Engineer: The target is a BACON domain-containing protein from Chloroflexota, possibly just one domain of it: MNNYNGEPPPPILSQNLLDFGSLRQGESKTLQEQISNTSNQAMLWHADTDVKHWLTIDKGAGTLQPGQQEIVHVRVDTSSLAIGNHKATLIFSAEGDASSKSVEVAVTLAVTPPPL
The starting design is a 94-residue minibinder: SEKEIEREKKEGMKLVKKIKRKRIRNLLRFMYNFVVRGIPNLDEEMLKQVPILEQRLVNLIKKEGVSEKLARKALRIMGRIRKLVDKALAEAAQ

Structure prediction before any mutation:
């Protein structure tokens, strides 16, 4: 039996992949992600990541009223990264009575040698 | 400080993992993450949610009929979360 009592809808994200492409070591780049509440209930959300030293998000938690959406900014900083490919996971979670629903976003980038 | 917040998060999550009632543990985990991830951008709407979540935890503890020991552990974790909020508000007032 599929029970919806107390279970929130998952957050709706505009994209499940943030591909930063190629960056020279020392460069930074910001991409946008949109989180939406398509339900008729207020949504409490938070975002977590499996890496901290090169990936940041400008807003890590928030509230969305029914029908609202907001843009969060995801920034990578390649200053301390080795040359080569890197990836991370962002996890957006929405609160329910006894559980939360999560959606994962893949983050990818390639680091190339710094300019001379 | 960011290092202090990360240390408190690590310690708080260890305590949350020890809570042996799934619904209480899950709500505490959510509350902790919501506050820790929200602290850099605390706004009025988020601040309204903290006491609502706290009341939900108190009600859940009562509904679950847990031991006094488990109830005290859960409420102590809630107190650590409240302390993070209060500290962030004090810093923002400067």
């Amino acid at each position: 039996m599929n029970n919806y009592n107390g279970e929130p809808p998952p957050p709706i994200l505009s994209q499940n992949l943030l591909d930063f492409g190629s960056l020279r070591q020392g460069e930074s780049k910001t991409l946008q992600e949109q989180i939406s509440n398509t339900s008729n209930q207020a949504m409490l959300w938070h975002a977590d990541t499996d890496v901290k030293h090169w990936l940041t998000i400008d807003k890590g938690a928030g509230t969305l009223q029914p029908g609202q959406q907001e843009i969060v900014h995801v920034r990578v900083d390649t200053s301390s990264l080795a040359i080569g490919n890197h990836k991370a996971t962002l996890i957006f979670s929405a609160e329910g009575d006894a559980s939360s629903k999560s959606v994962e976003v893949a983050v990818t980038l390639a680091v190339t040698p710094p300019p001379l | 400080s960011e290092k202090e917040i990360e240390r408190e998060k690590k310690e708080g999550m260890k305590l949350v993992k020890k809570i042996k009632r799934k619904r209480i543990r899950n709500l505490l985990r959510f509350m902790y993450n919501f506050v820790v991830r929200g602290i850099p951008n605390l706004d009025e709407e988020m601040l309204k949610q903290v006491p609502i979540l706290e009341q939900r935890l108190v009600n859940l503890i009562k509904k679950e009929g847990v031991s006094e020991k488990l109830a005290r552990k859960a409420l102590r974790i809630m107190g650590r979360i409240r302390k993070l909020v209060d500290k962030a508000l004090a810093e923002a007032a400067q």
How does it sit on the target?

Analyst: Mostly through its helices 2 and 3, which lie against target strands and the loops beside them. On helix 2, the binder's Phe30 covers target Leu44, His46, Ala94 and Glu95, while Phe34 packs on Leu44 and Ala61. Asn33 rests on His46, and Arg37 forms a salt bridge with Asp48 but sits near the like-charged Lys52. On helix 3, Glu45, Met46, Gln49 and Leu53 line the area around Leu44 and Ala61 to Thr63, and Arg56 pairs with Glu95. Lys9, on helix 1, also reaches Asp48. All of this, like every effect on binding we discuss, comes from a structure prediction model and not from a laboratory test.

Engineer: What is the net effect on binding when the incumbent is altered to give the p.Phe30Val/p.Gln49Val design?

Analyst: A large net loss in predicted binding, so the incumbent stays. Phe30 covers target Leu44, His46, Ala94 and Glu95, and Gln49 packs on Leu44 and Thr63. The model places neither valine with confidence. Loss of the ring's bulk may contribute, but the two mutations are not separated.

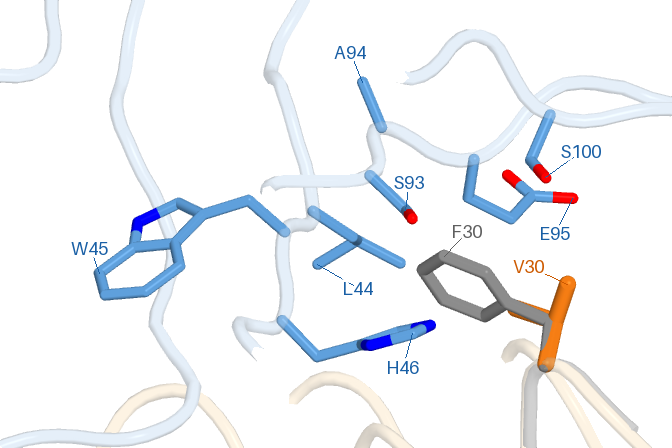
p.Phe30Val laid onto the earlier design's pose, with the old side chain gray, the new one orange, and target residues including Leu44, His46, Ala94 and Glu95 blue. The close-ups each come from a single predicted structure, whose polar contacts are dashed; only those that persist from model to model count as bonds in the text.

Engineer: Is binding impaired by p.Phe34Tyr/p.Arg37Met, both on helix 2?

Analyst: Yes, severely, according to the model, and neither mutation is kept. Phe34 packs on target Leu44 and Ala61; Arg37 touches His46 and Gly60 and pairs with Asp48. The new side chains have no reliable placement. Methionine carries no charge to offer Asp48, which is a likely part of the problem.

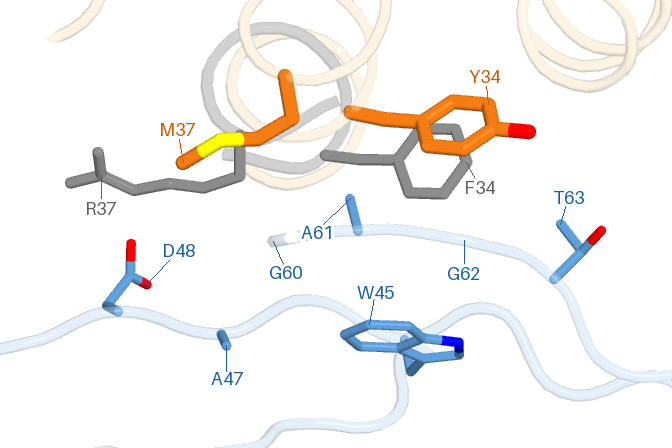
p.Phe34Tyr/p.Arg37Met beside target Asp48, Gly60, Ala61 and Gly62.

Engineer: In a hypothetical where the incumbent acquires p.Arg23Gln/p.Phe30Tyr, which direction would binding move?

Analyst: Sharply downward, the model predicts, so the incumbent is unchanged. Arg23, on helix 2, only grazes target Ala98, whereas Phe30 has broad contacts. Neither replacement settles into a dependable position. Tyrosine keeps the ring but adds a polar hydroxyl, which may not suit this largely nonpolar contact.

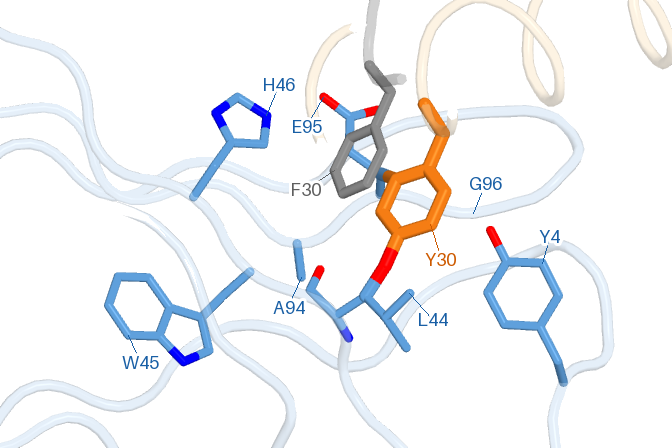
p.Phe30Tyr beside target Leu44, His46, Ala94 and Glu95.

Engineer: Does binding to the target get worse or better with the p.Glu45Arg/p.Arg56Glu design?

Analyst: Much worse, most likely, and the design is set aside. On helix 3, Glu45 packs on target Thr63, while Arg56 pairs with Glu95 and its side chain hydrogen-bonds to the backbone of Gly96. The variant's contacts can't be read with confidence, but a glutamate at 56 would probably repel Glu95.

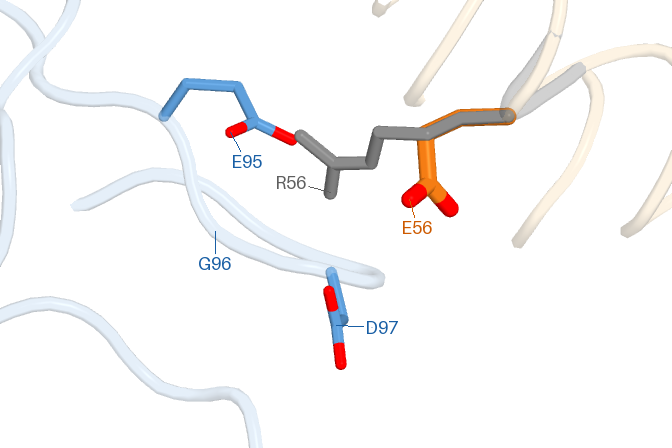
p.Arg56Glu laid onto the earlier design's pose, beside target Glu95, Gly96 and Asp97.

Engineer: Consider p.Asn26Arg/p.Arg37Asn, again on helix 2. Does it raise, lower, or preserve binding to the target?

Analyst: Raises it, by the model's estimate, and both mutations carry forward. Asn26 had no steady contact; Arg26 brushes target Gly96 and Asp97. Asn37 gives up the salt bridge to Asp48 but hydrogen-bonds to that residue and to the backbone of Ala47, and still packs on Gly60. Phe34 also gains Gly62 and Thr63. Removing a positive charge near Lys52 may help, though the pair is untested separately.

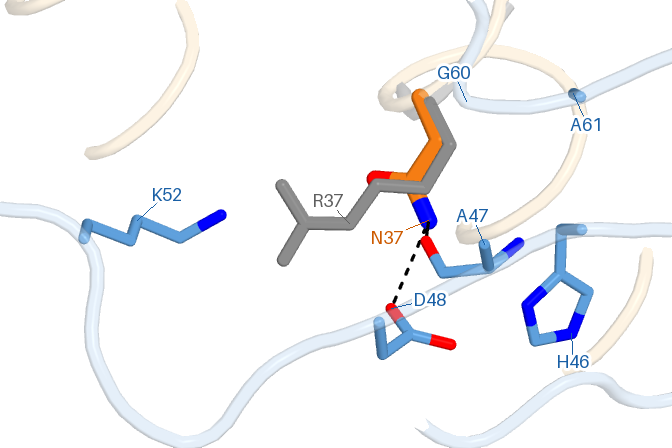
p.Arg37Asn beside target Ala47, Asp48, Lys52 and Gly60.

Engineer: Will p.Met46His/p.Ile52Met/p.Arg56Lys, all on helix 3, let the binder engage the target more strongly?

Analyst: Yes, more strongly, in the prediction, and all three join the incumbent. The binder's His46 keeps Met46's contact with target Ala61 but loses Gly62. Position 52 has no steady contact before or after. Lys56 retains the salt bridge to Glu95 and adds one to Asp97, a plausible benefit of positive charge beside two acids. Phe34 loses Thr63, and no single mutation can claim the gain.

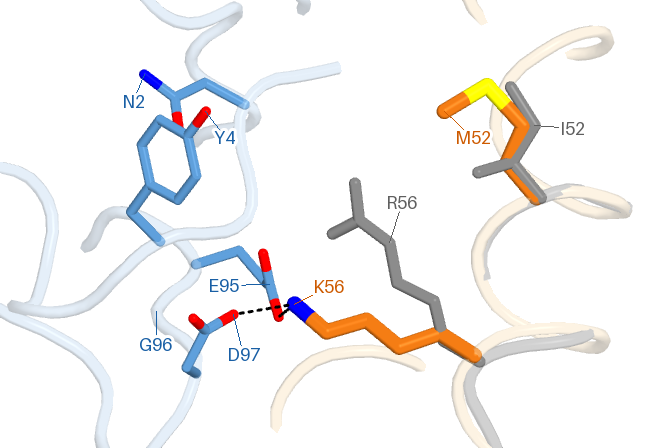
p.Ile52Met/p.Arg56Lys beside target Glu95, Gly96 and Asp97.

Engineer: What is the net effect of p.Lys9Asn/p.Arg26Ser?

Analyst: A large net loss in modelled binding; the incumbent stands. Lys9 pairs with target Asp48, and Asn9 makes no steady contact. Arg26 hydrogen-bonds to the backbone of Ala98 and packs on Ser99; Ser26 bonds to the backbone of both but no longer packs. The lost charge pairing at position 9 is a plausible cause, not an isolated one.

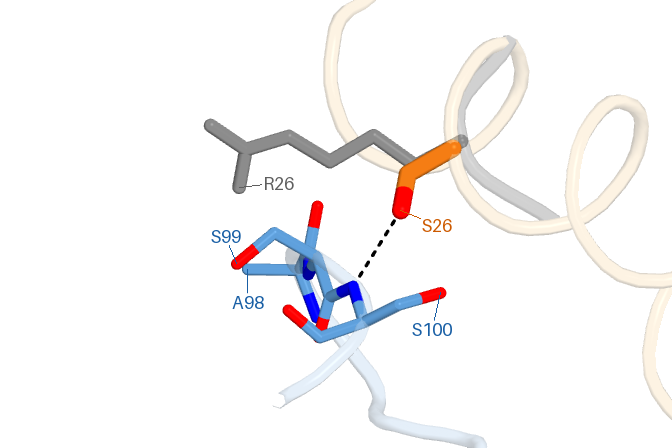
p.Arg26Ser beside target Ala98, Ser99 and Ser100.

Engineer: Is binding impaired by p.Arg26Tyr/p.Phe34Ile?

Analyst: Yes, heavily, the model suggests, and the incumbent is retained. Arg26 holds the Ala98 backbone, and Phe34 packs on target Leu44, Ala61 and Gly62. Neither new side chain is placed reliably. Isoleucine is nonpolar but lacks a ring, which may be what position 34 misses.

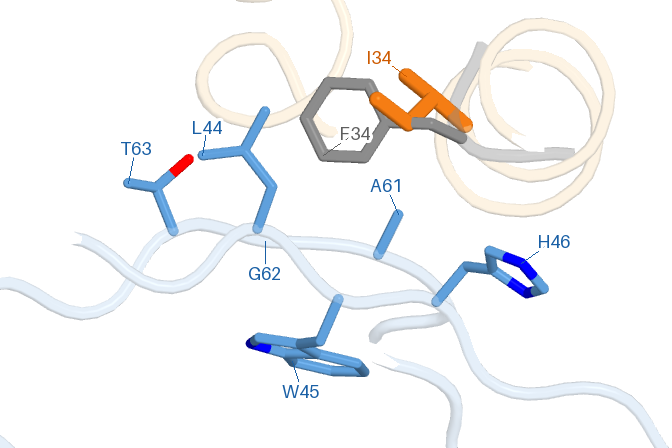
p.Phe34Ile laid onto the earlier design's pose, beside target Leu44, Ala61 and Gly62.

Engineer: If the incumbent acquires p.Asn33Asp/p.Asn37Met, which way would binding move?

Analyst: Far downward, most likely, so neither mutation is adopted. Asn33 packs on target His46, and Asn37 hydrogen-bonds to Asp48 and the Ala47 backbone. The model loses confidence in both replacements. Methionine probably can't replace Asn37's polar contacts; the share due to Asp33 is unknown.

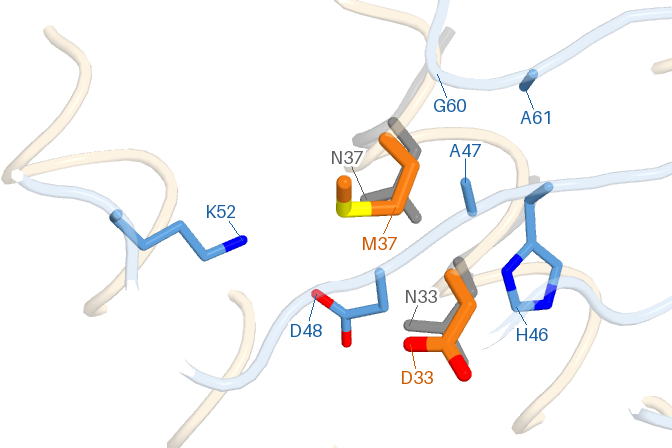
p.Asn33Asp/p.Asn37Met beside target His46, Ala47, Asp48 and Gly60.

Engineer: Does binding get worse or better with the p.Leu27Tyr/p.Phe30Val design?

Analyst: Much worse, by prediction, and the incumbent remains. Leu27, on helix 2, makes only slight contact with target Glu95, while Phe30 spans Leu44 to Glu95. No trustworthy arrangement emerges for either newcomer. Valine's smaller size may again leave the surface poorly covered.

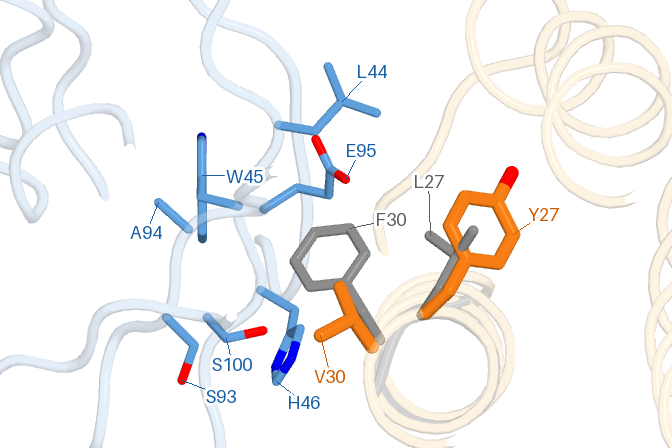
p.Leu27Tyr/p.Phe30Val laid onto the earlier design's pose, beside target Leu44, His46, Ala94 and Glu95.

Engineer: Consider p.Phe30Tyr/p.Asn33Ala. Does it raise, lower, or preserve binding?

Analyst: Lowers it greatly, in the model's view, and the incumbent is kept. Phe30 and Asn33 both pack on target His46, and neither replacement has a clear pose. Alanine offers little side chain to cover His46, while tyrosine brings back the hydroxyl, so either could contribute.

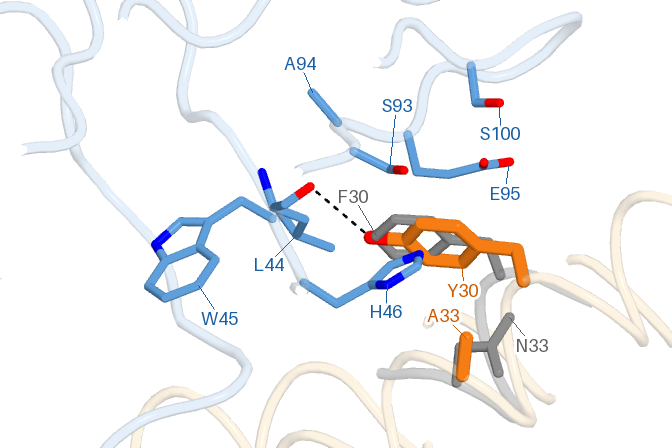
p.Phe30Tyr/p.Asn33Ala beside target Leu44, His46, Ala94 and Glu95.

Engineer: Will p.Asn41Met/p.Leu53Tyr let the binder engage the target more strongly?

Analyst: No, far less strongly, the prediction says, and the incumbent holds. Asn41, in the loop after helix 2, lightly touches target Asp58 and Lys59; Leu53, on helix 3, packs on Leu44. With both new positions uncertain, the contacts don't reveal which mutation does the damage.

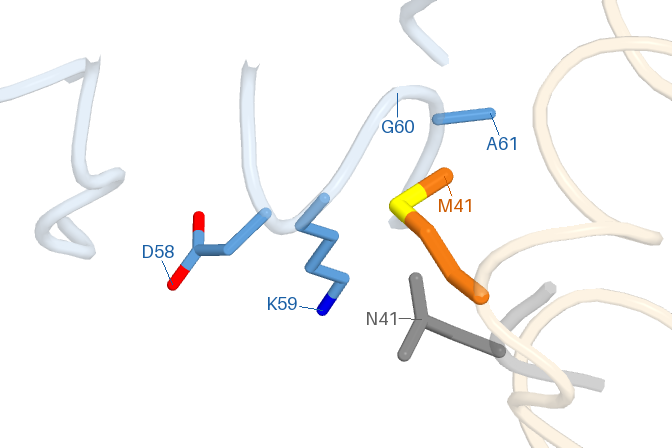
p.Asn41Met laid onto the earlier design's pose, beside target Asp58, Lys59 and Gly60.

Engineer: What is the net effect of p.Asn33His/p.Gln49Gly?

Analyst: A net gain in predicted binding, and both mutations enter the incumbent. The binder's His33 still packs on target His46 and adds a hydrogen bond to Asp48, a likely advantage. Gly49 merely brushes Leu44 and Thr63, where Gln49 packed. Elsewhere, Phe30 reaches Ser93, Asp43 pairs with Lys59, and Glu45's backbone bonds to Thr63, while Lys56 loses Asp97. The two mutations' shares remain unknown.

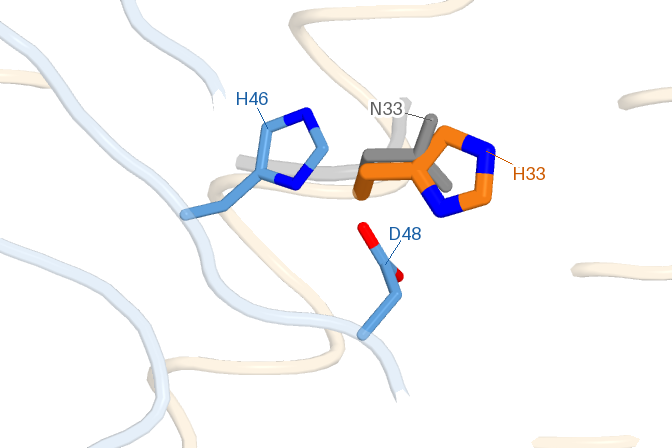
p.Asn33His beside target His46 and Asp48.

Engineer: Is binding impaired by p.Arg26Tyr/p.Glu45Arg?

Analyst: Yes, strongly, as modelled, so the incumbent is untouched. Arg26 hydrogen-bonds to the target's Ala98 backbone, and Glu45 both packs on Thr63 and bonds to it through its own backbone. The replacements have no firm placement. Reversing the charge at 45 may be unfavorable, but Tyr26 could matter as much.

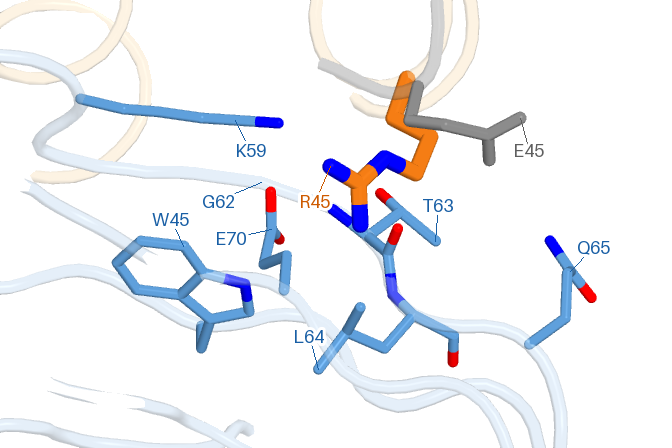
p.Glu45Arg laid onto the earlier design's pose, beside target Lys59, Gly62, Thr63 and Gln65.

Engineer: With p.Phe30Thr/p.Asn37Lys, which direction would binding move?

Analyst: Steeply downward, most likely, and the incumbent stays. Phe30 now packs on target Leu44, Trp45, His46, Ser93, Ala94 and Glu95, and Asn37 keeps its bonds to Asp48 and the Ala47 backbone. Neither new residue is confidently positioned. Threonine is smaller and more polar than phenylalanine, a probable handicap; Lys37's effect isn't isolated.

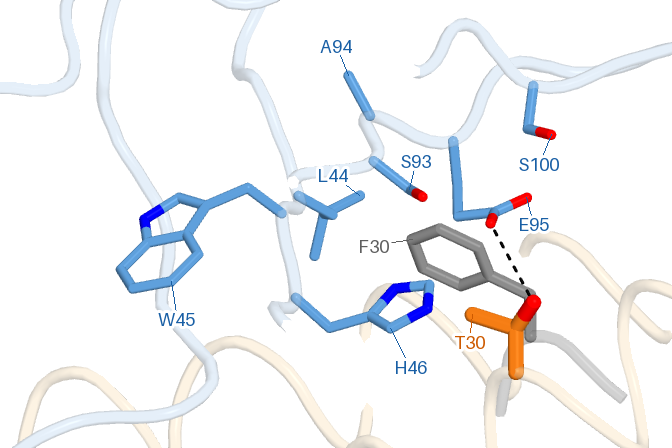
p.Phe30Thr beside target Leu44, Trp45, His46, Ala94 and Glu95.

Engineer: Does binding get worse or better with p.His33Ile/p.Lys56Tyr?

Analyst: Much worse, the model expects, and the incumbent survives. Here the contacts are readable. Ile33 still packs on target His46 but loses the bond to Asp48, and Tyr56 packs on Gly96 and Asp97 without the salt bridge to Glu95. Asn37 also swaps its Asp48 bond for one to the Gly60 backbone. Lost polar contacts with the target's acids probably outweigh the new packing.

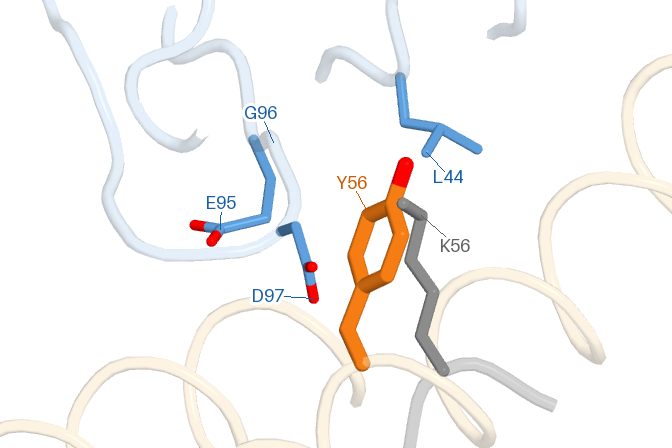
p.Lys56Tyr beside target Leu44, Glu95, Gly96 and Asp97.

Engineer: Consider p.Phe30Leu/p.Asn41Leu. Does it raise, lower, or preserve binding?

Analyst: Lowers it by a wide margin, in the prediction, and the incumbent doesn't change. Phe30's broad packing and Asn41's light touch on target Asp58 and Lys59 give way to two leucines without a dependable pose. Leucine is nonpolar but has no aromatic ring, a plausible shortcoming at position 30.

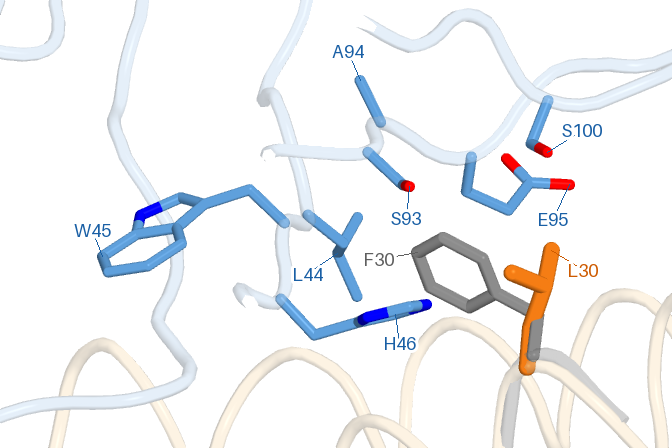
p.Phe30Leu laid onto the earlier design's pose, beside target Leu44, Trp45, His46, Ala94 and Glu95.

Engineer: Will p.Glu6Ile/p.Asn37Asp let the binder engage the target more strongly?

Analyst: No, much less strongly, by the model's reckoning, and the incumbent is kept. Glu6, on helix 1, grazes target Lys52; Ile6 makes no steady contact. Asp37 loses both of Asn37's hydrogen bonds and only skims His46, Ala47, Gly60 and Ala61. Its negative charge is probably repelled by Asp48. His33 loses its bond to Asp48 too.

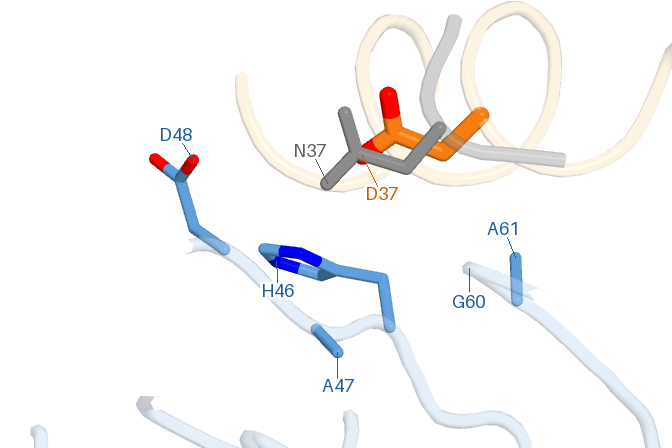
p.Asn37Asp beside target Ala47, Asp48, Gly60 and Ala61.

Engineer: What is the net effect of p.Arg26Lys/p.Leu27Met/p.Phe30Met?

Analyst: A large net loss in computed binding, and none of the three is adopted. Arg26 holds the target's Ala98 backbone, Leu27 barely meets Glu95, and Phe30 packs widely. The model finds no secure position for the new side chains. Methionine lacks phenylalanine's ring, a possible weakness, though three mutations are entangled.

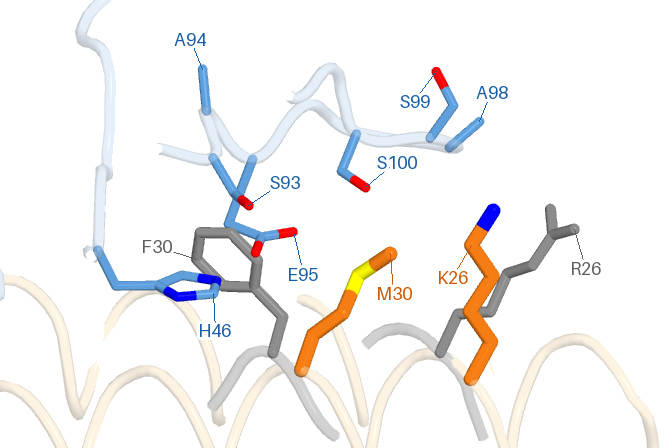
p.Arg26Lys/p.Phe30Met beside target His46, Ala94, Glu95 and Ala98.

Engineer: Which design is the overall best, then?

Analyst: The incumbent from p.Asn33His/p.Gln49Gly, which also carries p.Asn26Arg, p.Arg37Asn, p.Met46His, p.Ile52Met and p.Arg56Lys. It is predicted to bind far better than the starting design, with a confident interface: SEKEIEREKKEGMKLVKKIKRKRIRRLLRFMYHFVVNGIPNLDEEHLKGVPMLEQKLVNLIKKEGVSEKLARKALRIMGRIRKLVDKALAEAAQ

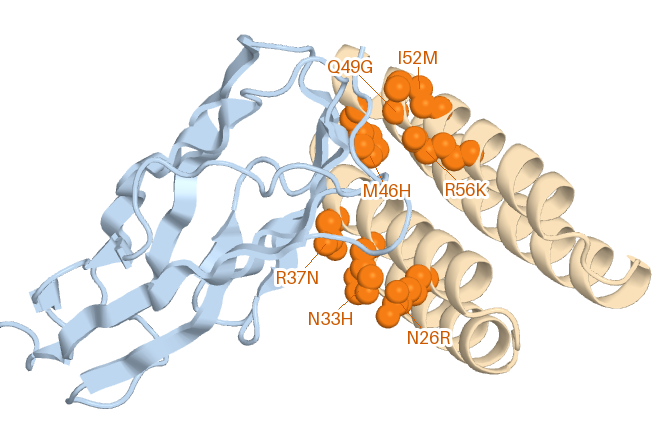
The whole final complex, with the target pale blue, the binder pale orange, and the side chains that differ from the start shown as orange spheres.

Engineer: What does this target want from a binder?

Analyst: The predictions favor a phenylalanine at position 30, over target Leu44, His46, Ala94 and Glu95. Valine, tyrosine, threonine, leucine and methionine all fare far worse there, though always alongside other mutations. Position 34 also favors phenylalanine over tyrosine or isoleucine, with the same caveat.

Around target Asp48, they favor small or medium polar side chains: asparagine at 37 and histidine at 33. Designs with aspartate at either position do badly, as do those with methionine or lysine at 37, or alanine or isoleucine at 33. Lys9 looks worth keeping for its charge.

Near target Glu95, position 56 favors a positive side chain, lysine or arginine, over glutamate or tyrosine. Arginine at 26 and glutamate at 45 also look worth keeping, while glycine at 49 is at least compatible with the best design. The main things to avoid are trimming or adding polarity to the two phenylalanines, and placing negative charge beside the target's acids. Since nearly every design combines mutations, single changes would be the clearest next check.